Editing a minibinder against an Emiliania huxleyi thioesterase domain

The target is a thioesterase domain-containing protein from Emiliania huxleyi.

Target sequence: MPLAGITAVRRLCTAARQYPHTVQLQTRWNDNDAFGHVNNVFYYAFMDDAVNAHLIASGVQQTRFVAESSCRYLAPLQYPQPVEVGMGVTRLGRSSVSYAIGIYSHPANAIAGGPTSGGRELCATGTFVHVYVDGAGRPTPMAECTRAALEAIRMDDGSDA

Starting binder: MSELMRRQLRKFARAEQELRRQGRADKVKEIRLTLRAGEFTVEFDFGDHVESVTLPESALYEH

Folding the sequences together gives this model.
Amino acid sequence: MPLAGITAVRRLCTAARQYPHTVQLQTRWNDNDAFGHVNNVFYYAFMDDAVNAHLIASGVQQTRFVAESSCRYLAPLQYPQPVEVGMGVTRLGRSSVSYAIGIYSHPANAIAGGPTSGGRELCATGTFVHVYVDGAGRPTPMAECTRAALEAIRMDDGSDA
Amino acid sequence: MSELMRRQLRKFARAEQELRRQGRADKVKEIRLTLRAGEFTVEFDFGDHVESVTLPESALYEH
């Protein structure tokens, strides 16, 4: 019967997520479809850019592959809106890492990468999974520096686990 | 590498544009991207069924 407990857990899952790391990006004209909206498939490029920007800035050069990714589409993006990608690590295995990602738009007149009035809108949520590999493409343990860069942006996955 | 990723994603964007022409794009609940066993797949999940487009990984590097 403890329905109150179930309700409280549901309210905590995704609603007020705070991402430990954000990357500022800009929509590109070439990502738009014929009607001026960023094609939903290109949300993956924003996730890819943001994750790799963090890794490059952290000095991580170890080879990795995208094992899988998902994106729940909530609202459209349009050029020239600035984009804010929030990200954090929800699971860190021996060779693999899972990210939770939020993609926010800002009003088209906002300065890219600058302070905003707080008018951002959540446009998508997603997951992104890398597997680190050796020269043969086989999973291999992360280097310690790689693991440290990922631990630095660790977050809860939104479950009770 | 992001520009190469975007170039390849345009091959899948046609599928999303077709859903838009059919008036079904707003019924997509989730889009999943998978790279496994040399294949690059985009799945459009409507909740009650999934429609997908797959290309071999080698096709990602062709012009």
């Amino acid at each position: 019967m403890p329905l109150a407990g179930i309700t409280a857990v549901r309210r905590l899952c995704t609603a007020a997520r705070q991402y430990p790391h954000t990357v500022q990006l800009q929509t590109r004209w070439n990502d738009n479809d014929a009607f001026g909206h960023v094609n939903n498939v290109f949300y993956y490029a924003f996730m890819d850019d943001a994750v790799n920007a963090h890794l490059i800035a952290s000095g991580v050069q170890q080879t990795r592959f995208v094992a899988e990714s998902s994106c729940r589409y909530l609202a459209p993006l349009q050029y020239p809106q600035p984009v804010e990608v929030g990200m954090g690590v929800t699971r860190l295995g021996r060779s693999s890492v899972s990210y939770a990602i939020g993609i926010y738009s800002h009003p088209a007149n906002a300065i890219a990468g600058g302070p905003t009035s707080g008018g951002r809108e959540l446009c998508a949520t997603g997951t992104f999974v890398h597997v680190y590999v050796d020269g043969a493409g086989r999973p291999t343990p992360m280097a310690e520096c790689t693991r440290a860069a990922l631990e630095a942006i660790r977050m809860d996955d939104g479950s009770d686990a | 590498m992001s520009e190469l990723m975007r170039r390849q994603l345009r091959k899948f964007a046609r599928a999303e544009q077709e859903l838009r022409r059919q008036g079904r794009a707003d019924k997509v609940k989730e889009i999943r991207l998978t790279l496994r066993a040399g294949e690059f797949t985009v799945e459009f999940d409507f909740g009650d069924h999934v429609e997908s487009v797959t290309l071999p990984e080698s096709a990602l590097y062709e012009h």

Every structure and effect on binding here is a computed prediction, not a measurement.

What is the predicted consequence for binding of changing the binder's Glu16 to Tyr? Essentially none, so the start remains the working design. Glu16, on the helix, hydrogen-bonds to the target's Asn39 but lies near its similarly charged Asp33. Tyr removes that repulsion, bonds to target Asn40 instead and reaches Val41, an apparently even exchange.

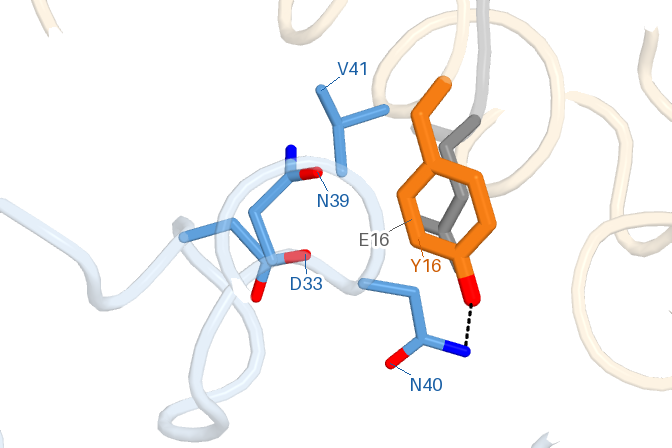
Glu16 to Tyr beside target Asp33, Asn39, Asn40 and Val41, with the old side chain gray, the new one orange and the target's residues blue. These views use one predicted model apiece and draw its polar contacts as dashes; only those that persist from model to model count as bonds in the text.

Does Glu16 to Leu raise, lower or preserve predicted binding? It raises it greatly, giving a new working design. Leu only grazes target Asn39, Asn40 and Val41, but the binder shifts, bringing its Leu4 against target Phe65 and its Met5 against Val66. Tyr also removed the charge, so Leu's compact, nonpolar shape probably matters too.

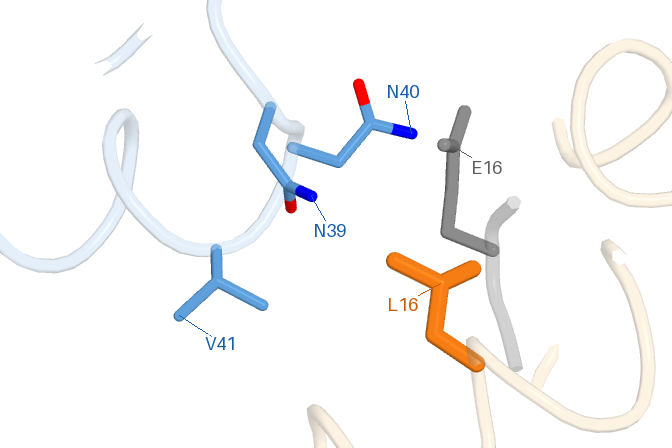
Glu16 to Leu beside target Asn39, Asn40 and Val41.

Will the target be bound less tightly after Gln8 to Trp, Glu30 to Trp and Thr34 to Lys? Yes, far less in the prediction, and the edits are dropped. No reliable placement emerges. Trp cannot reproduce Gln8's hydrogen bond to the target's Val66 backbone or Glu30's salt bridge with its Arg72, though no single edit can be blamed.

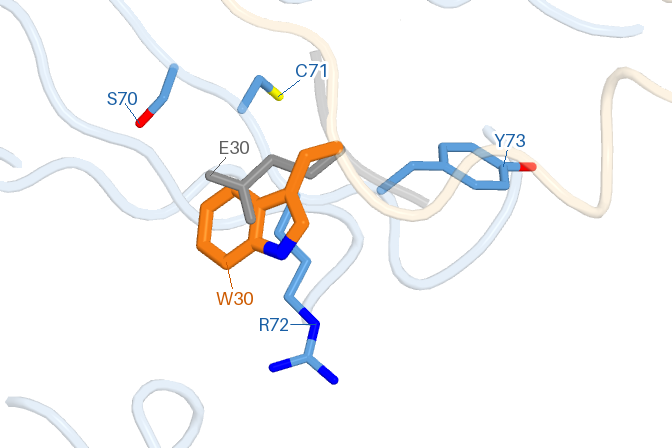
Glu30 to Trp beside target Ser70, Cys71, Arg72 and Tyr73.

If Ile31 to Leu, Arg32 to Val and Leu33 to Val were made, would binding suffer? Yes, it is predicted to suffer badly, and the working design stays. The binder's position becomes uncertain. Its residues 31 and 33 pair backbone to backbone with the target's strand at Cys71 and Ser69, so even mild edits may together spoil that fit.

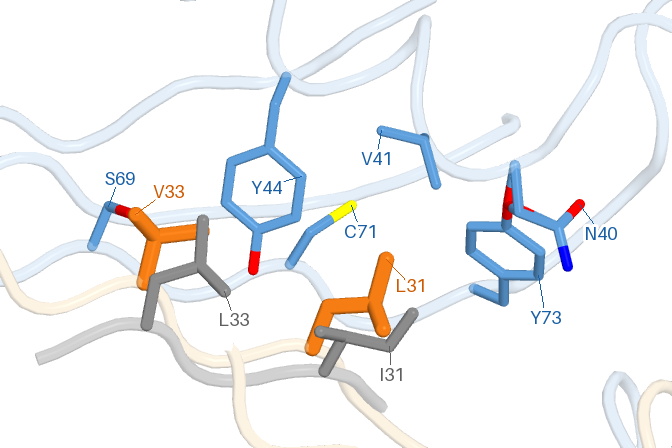
Ile31 to Leu and Leu33 to Val near target Tyr44, Ser69, Cys71 and Tyr73.

What would you expect Met1 to Tyr, Lys29 to Tyr and Ile31 to Ser to do to binding strength? Probably nothing, and they are not kept. Ser31 adds hydrogen bonds to target Tyr44 and Tyr73, and Tyr29 preserves the backbone pairing. However, the binder shifts, Tyr1 loses Met1's contacts, and the helix leaves target Phe65 and Val66, perhaps cancelling any gain.

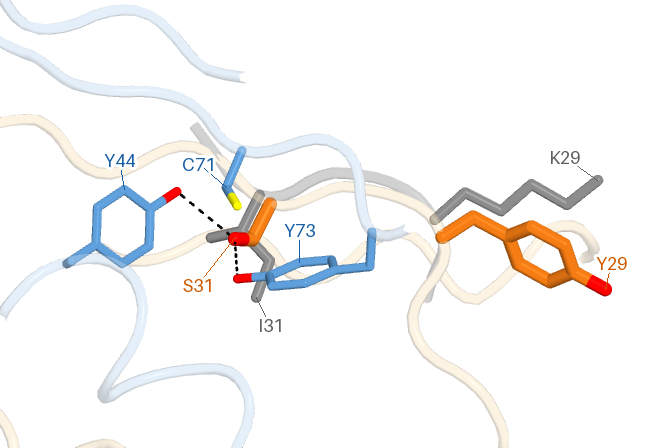
Ile31 to Ser and Lys29 to Tyr beside target Tyr44, Cys71 and Tyr73.

Do Phe12 to Leu, Glu30 to Arg and Arg32 to His make a weaker binder? Yes, it is predicted to be weaker, and is set aside. Leu12 loses touch with target Asn40, while His32 gains a hydrogen bond to Glu68. The likeliest culprit is Arg30, which turns a salt bridge with target Arg72 into a meeting of positive charges.

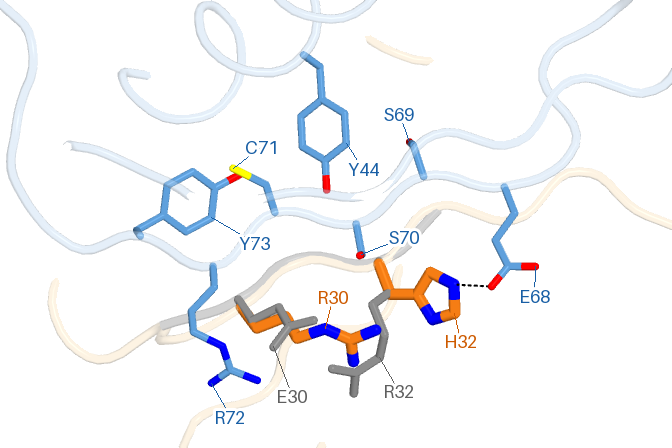
Glu30 to Arg and Arg32 to His beside target Glu68, Ser70 and Arg72.

What follows for binding from Gln8 to Asn, Leu16 to Phe and Arg32 to Met? A large predicted reduction, so the working design stands. No dependable complex is modelled. Asn may be too short to reach the target's Val66 backbone, Phe adds bulk near its Asn40, and Met removes a charge by its Ser70; these effects cannot be separated.

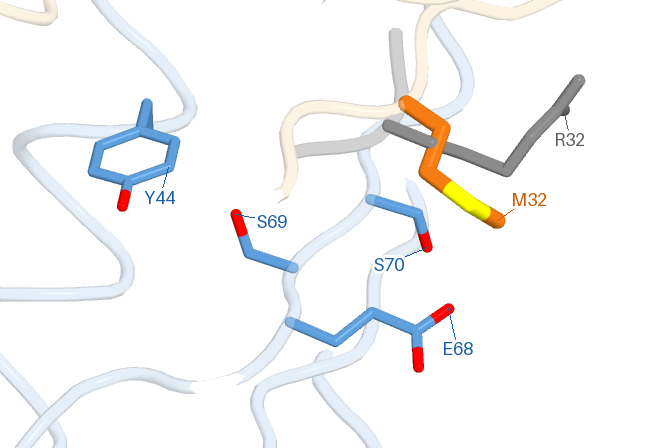
Arg32 to Met beside target Tyr44, Glu68, Ser69 and Ser70.

Do Met5 to Phe, Arg32 to Lys and Thr34 to Ile raise, lower or preserve binding? They raise predicted binding, and all enter the working design. Phe5 keeps Met's contacts with target Tyr44, Val66 and Phe128 and adds Asp48, plausibly filling this largely nonpolar patch better. Lys32 and Ile34 touch what their predecessors did, and binder Arg20 gains a salt bridge with target Asp33. The credit belongs to the set.

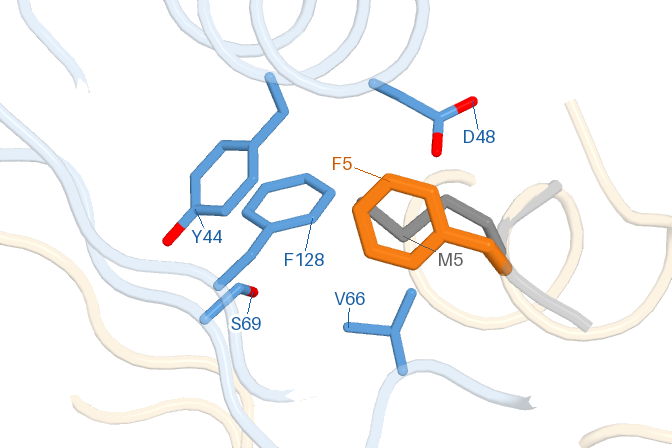
Met5 to Phe among target Tyr44, Asp48, Val66 and Phe128.

Will the target be held less tightly after Ile31 to Asp? No, about equally in the prediction, and Ile stays. Asp adds hydrogen bonds to target Asn40, Tyr44 and Tyr73. The cost of shedding water from its charge may offset them, as may the lost bond between binder Gln8 and target Val66.

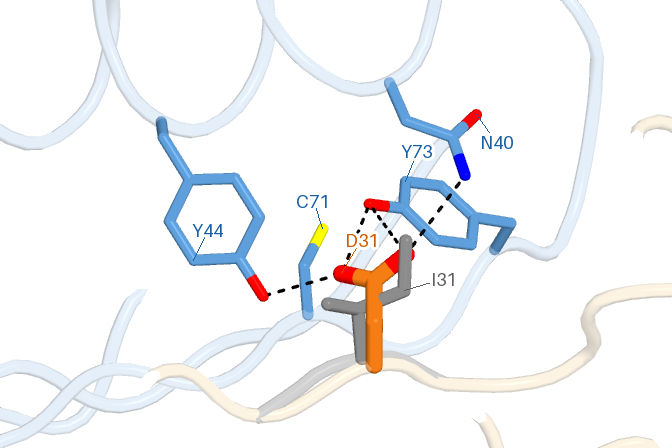
Ile31 to Asp among target Asn40, Tyr44, Cys71 and Tyr73.

Would binding suffer with Ile31 to Met? Yes, the predicted loss is large, and Ile again stays. Met keeps the backbone bonds and reaches target Asn40, but binder Leu4, Gln8 and Arg20 lose interactions. A longer side chain may fit poorly here, although the local contacts do not explain so steep a fall.

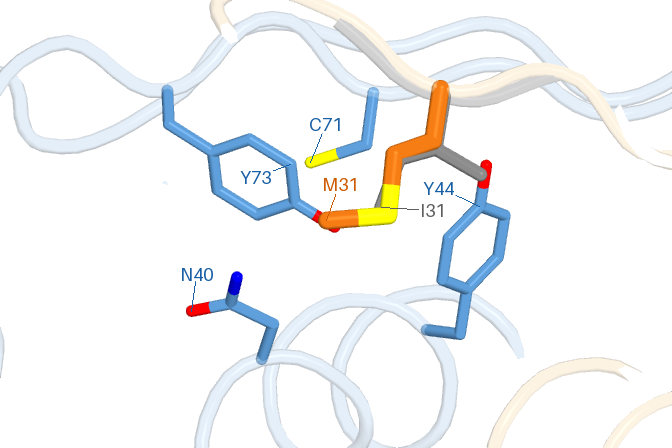
Ile31 to Met among target Asn40, Tyr44, Cys71 and Tyr73.

What would you expect from Phe12 to Leu, Ile31 to Asp and Lys32 to Arg? Probably stronger binding, and this becomes the working design. Asp31 again bonds to target Asn40, Tyr44 and Tyr73, and Arg32 still rests against Ser70. Leu12 withdraws from target Asn40, while binder Leu16 settles against Val38 and Asn40. Asp alone made no difference, so the smaller Leu12 may give its neighbours room, though Arg32 could also contribute.

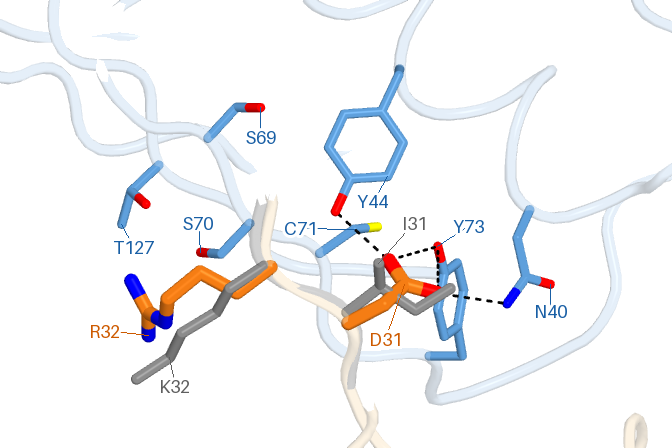
Ile31 to Asp and Lys32 to Arg near target Asn40, Tyr44, Ser70 and Tyr73.

Is the binder weaker with Leu16 to Val, Arg32 to Glu and Leu35 to Ile? Yes, far weaker by prediction, and the edits are discarded. The binder cannot be placed with confidence. Glu32 would put negative charge near target Glu68, while the other edits reshape side chains that lay against target Val38 and Phe65. Any could be responsible.

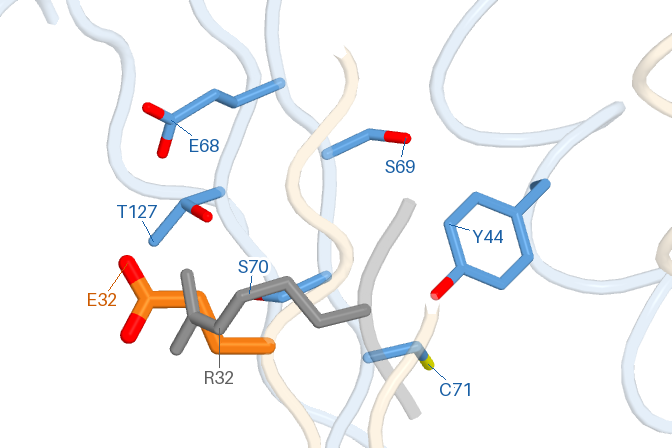
Arg32 to Glu, laid onto the working design's pose, near target Glu68, Ser69 and Ser70.

How do Gln8 to Phe, Leu12 to Met and Leu16 to Phe affect binding? Predicted binding falls sharply, and none is kept. Phe8 gives up the hydrogen bond to target Val66 without finding a lasting replacement, and Phe16 loses Val38. Met12 retains Leu's contacts, making the aromatic edits the likelier causes.

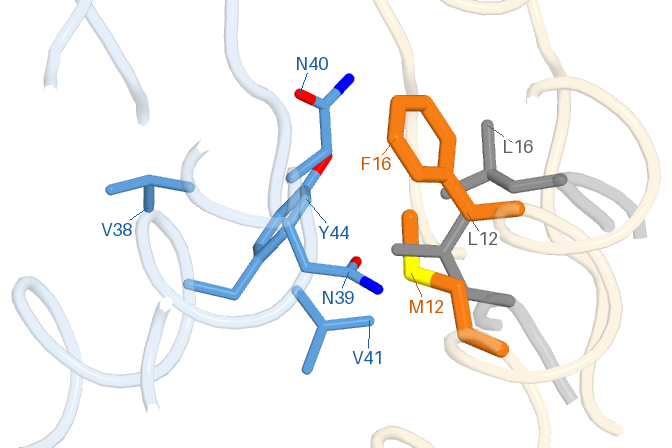
Leu16 to Phe and Leu12 to Met beside target Val38, Asn40, Val41 and Tyr44.

Does Asp31 to Glu raise, lower or preserve binding? It lowers predicted binding, so Asp stays. Glu still bonds to target Asn40, Tyr44 and Tyr73, but its backbone loses the bond to Tyr44, and binder Gln8 releases target Val66. With the charge unchanged, the extra length probably nudges the strand out of place.

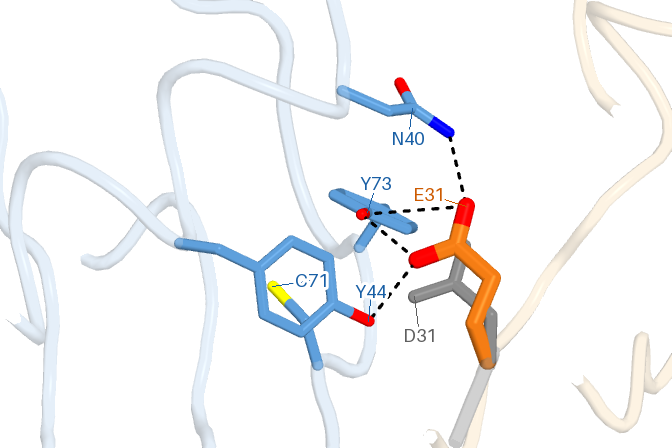
Asp31 to Glu among target Asn40, Tyr44, Cys71 and Tyr73.

Will binding be looser after Phe5 to Leu, Arg20 to Phe and Ile34 to Trp? Yes, it is predicted to be far looser, and the working design holds. No trustworthy arrangement is found. Leu may underfill the patch by target Tyr44 and Phe128, but the bulky rings introduced near target His37 and Glu68 could also be at fault.

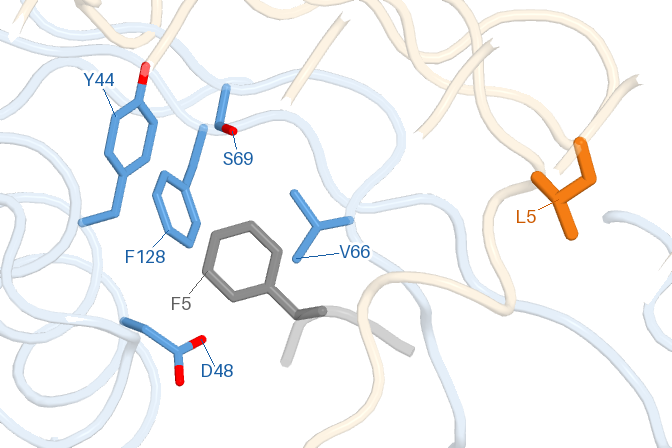
Phe5 to Leu, laid onto the working design's pose, among target Tyr44, Asp48, Val66 and Phe128.

Would binding suffer from Leu16 to Thr, Glu30 to Leu and Arg32 to Asp? Yes, heavily in the prediction, so they are left behind. The modelled complex is again uncertain. Leu30 cannot form the salt bridge with target Arg72, Asp32 may repel its Glu68, and Thr16 offers less nonpolar surface to its Val38.

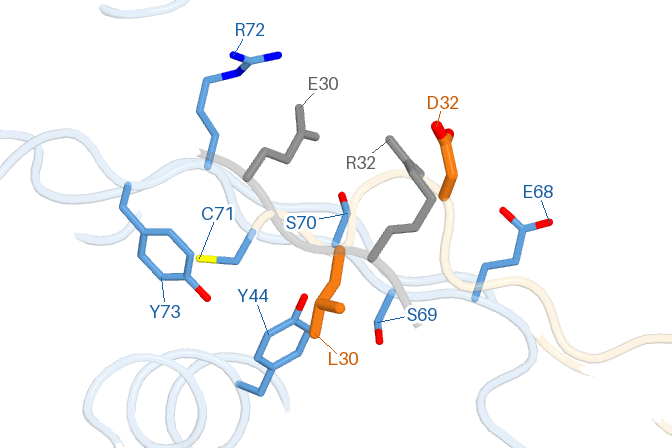
Glu30 to Leu and Arg32 to Asp, laid onto the working design's pose, near target Glu68, Ser70 and Arg72.

What would you expect Ala13 to Gln to do to binding? Probably weaken it, and Ala is retained. Ala sits lightly beside target Phe35, Val38 and Val41. Gln presses against Val41 while binder Met1 and Gln8 lose contacts, suggesting that the larger, polar side chain displaces the helix.

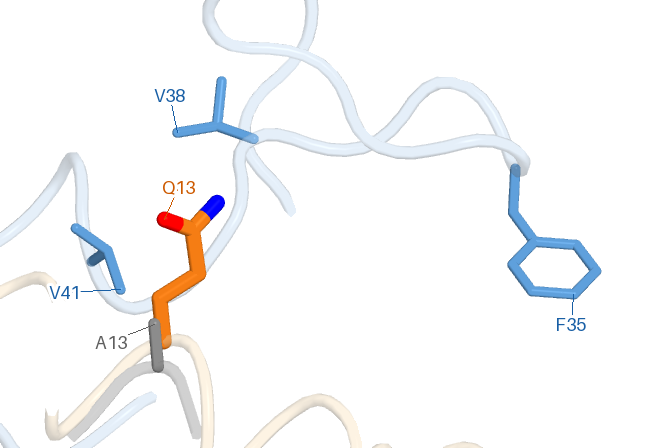
Ala13 to Gln beside target Phe35, Val38 and Val41.

The best design overall carries Phe5, Leu12, Leu16, Asp31 and Ile34, with Arg32 restored. Its interface is confidently modelled, and it is predicted to bind far better than the start.

Final binder: MSELFRRQLRKLARALQELRRQGRADKVKEDRLILRAGEFTVEFDFGDHVESVTLPESALYEH

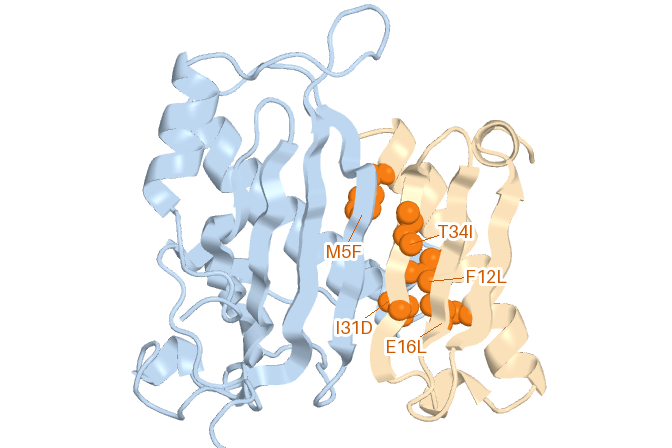
The whole final complex, with the target pale blue, the binder pale orange and side chains that differ from the start as orange spheres.

The predictions favor a binder that lays a largely nonpolar helix face against the target and pairs a strand with its Ala67 to Tyr73. On the helix, Leu16 beside target Val38 and Asn40 has the clearest support, along with a small residue at 13. Phe5 by target Tyr44 and Phe128, Leu12 by Val41, and Gln8 bonding to the Val66 backbone also appear suitable, though they were only tested in combinations.

On the binder's strand, the predictions favor Glu30 opposite target Arg72, Arg or Lys at 32, and the existing Leu33 and Leu35. Position 31 accepts Ile or a short polar residue, with Asp bonding to target Asn40, Tyr44 and Tyr73. They disfavor the longer Met or Glu at 31 and Gln at 13, and, less certainly, positive charge at 30, negative charge at 32 and aromatic rings at 8.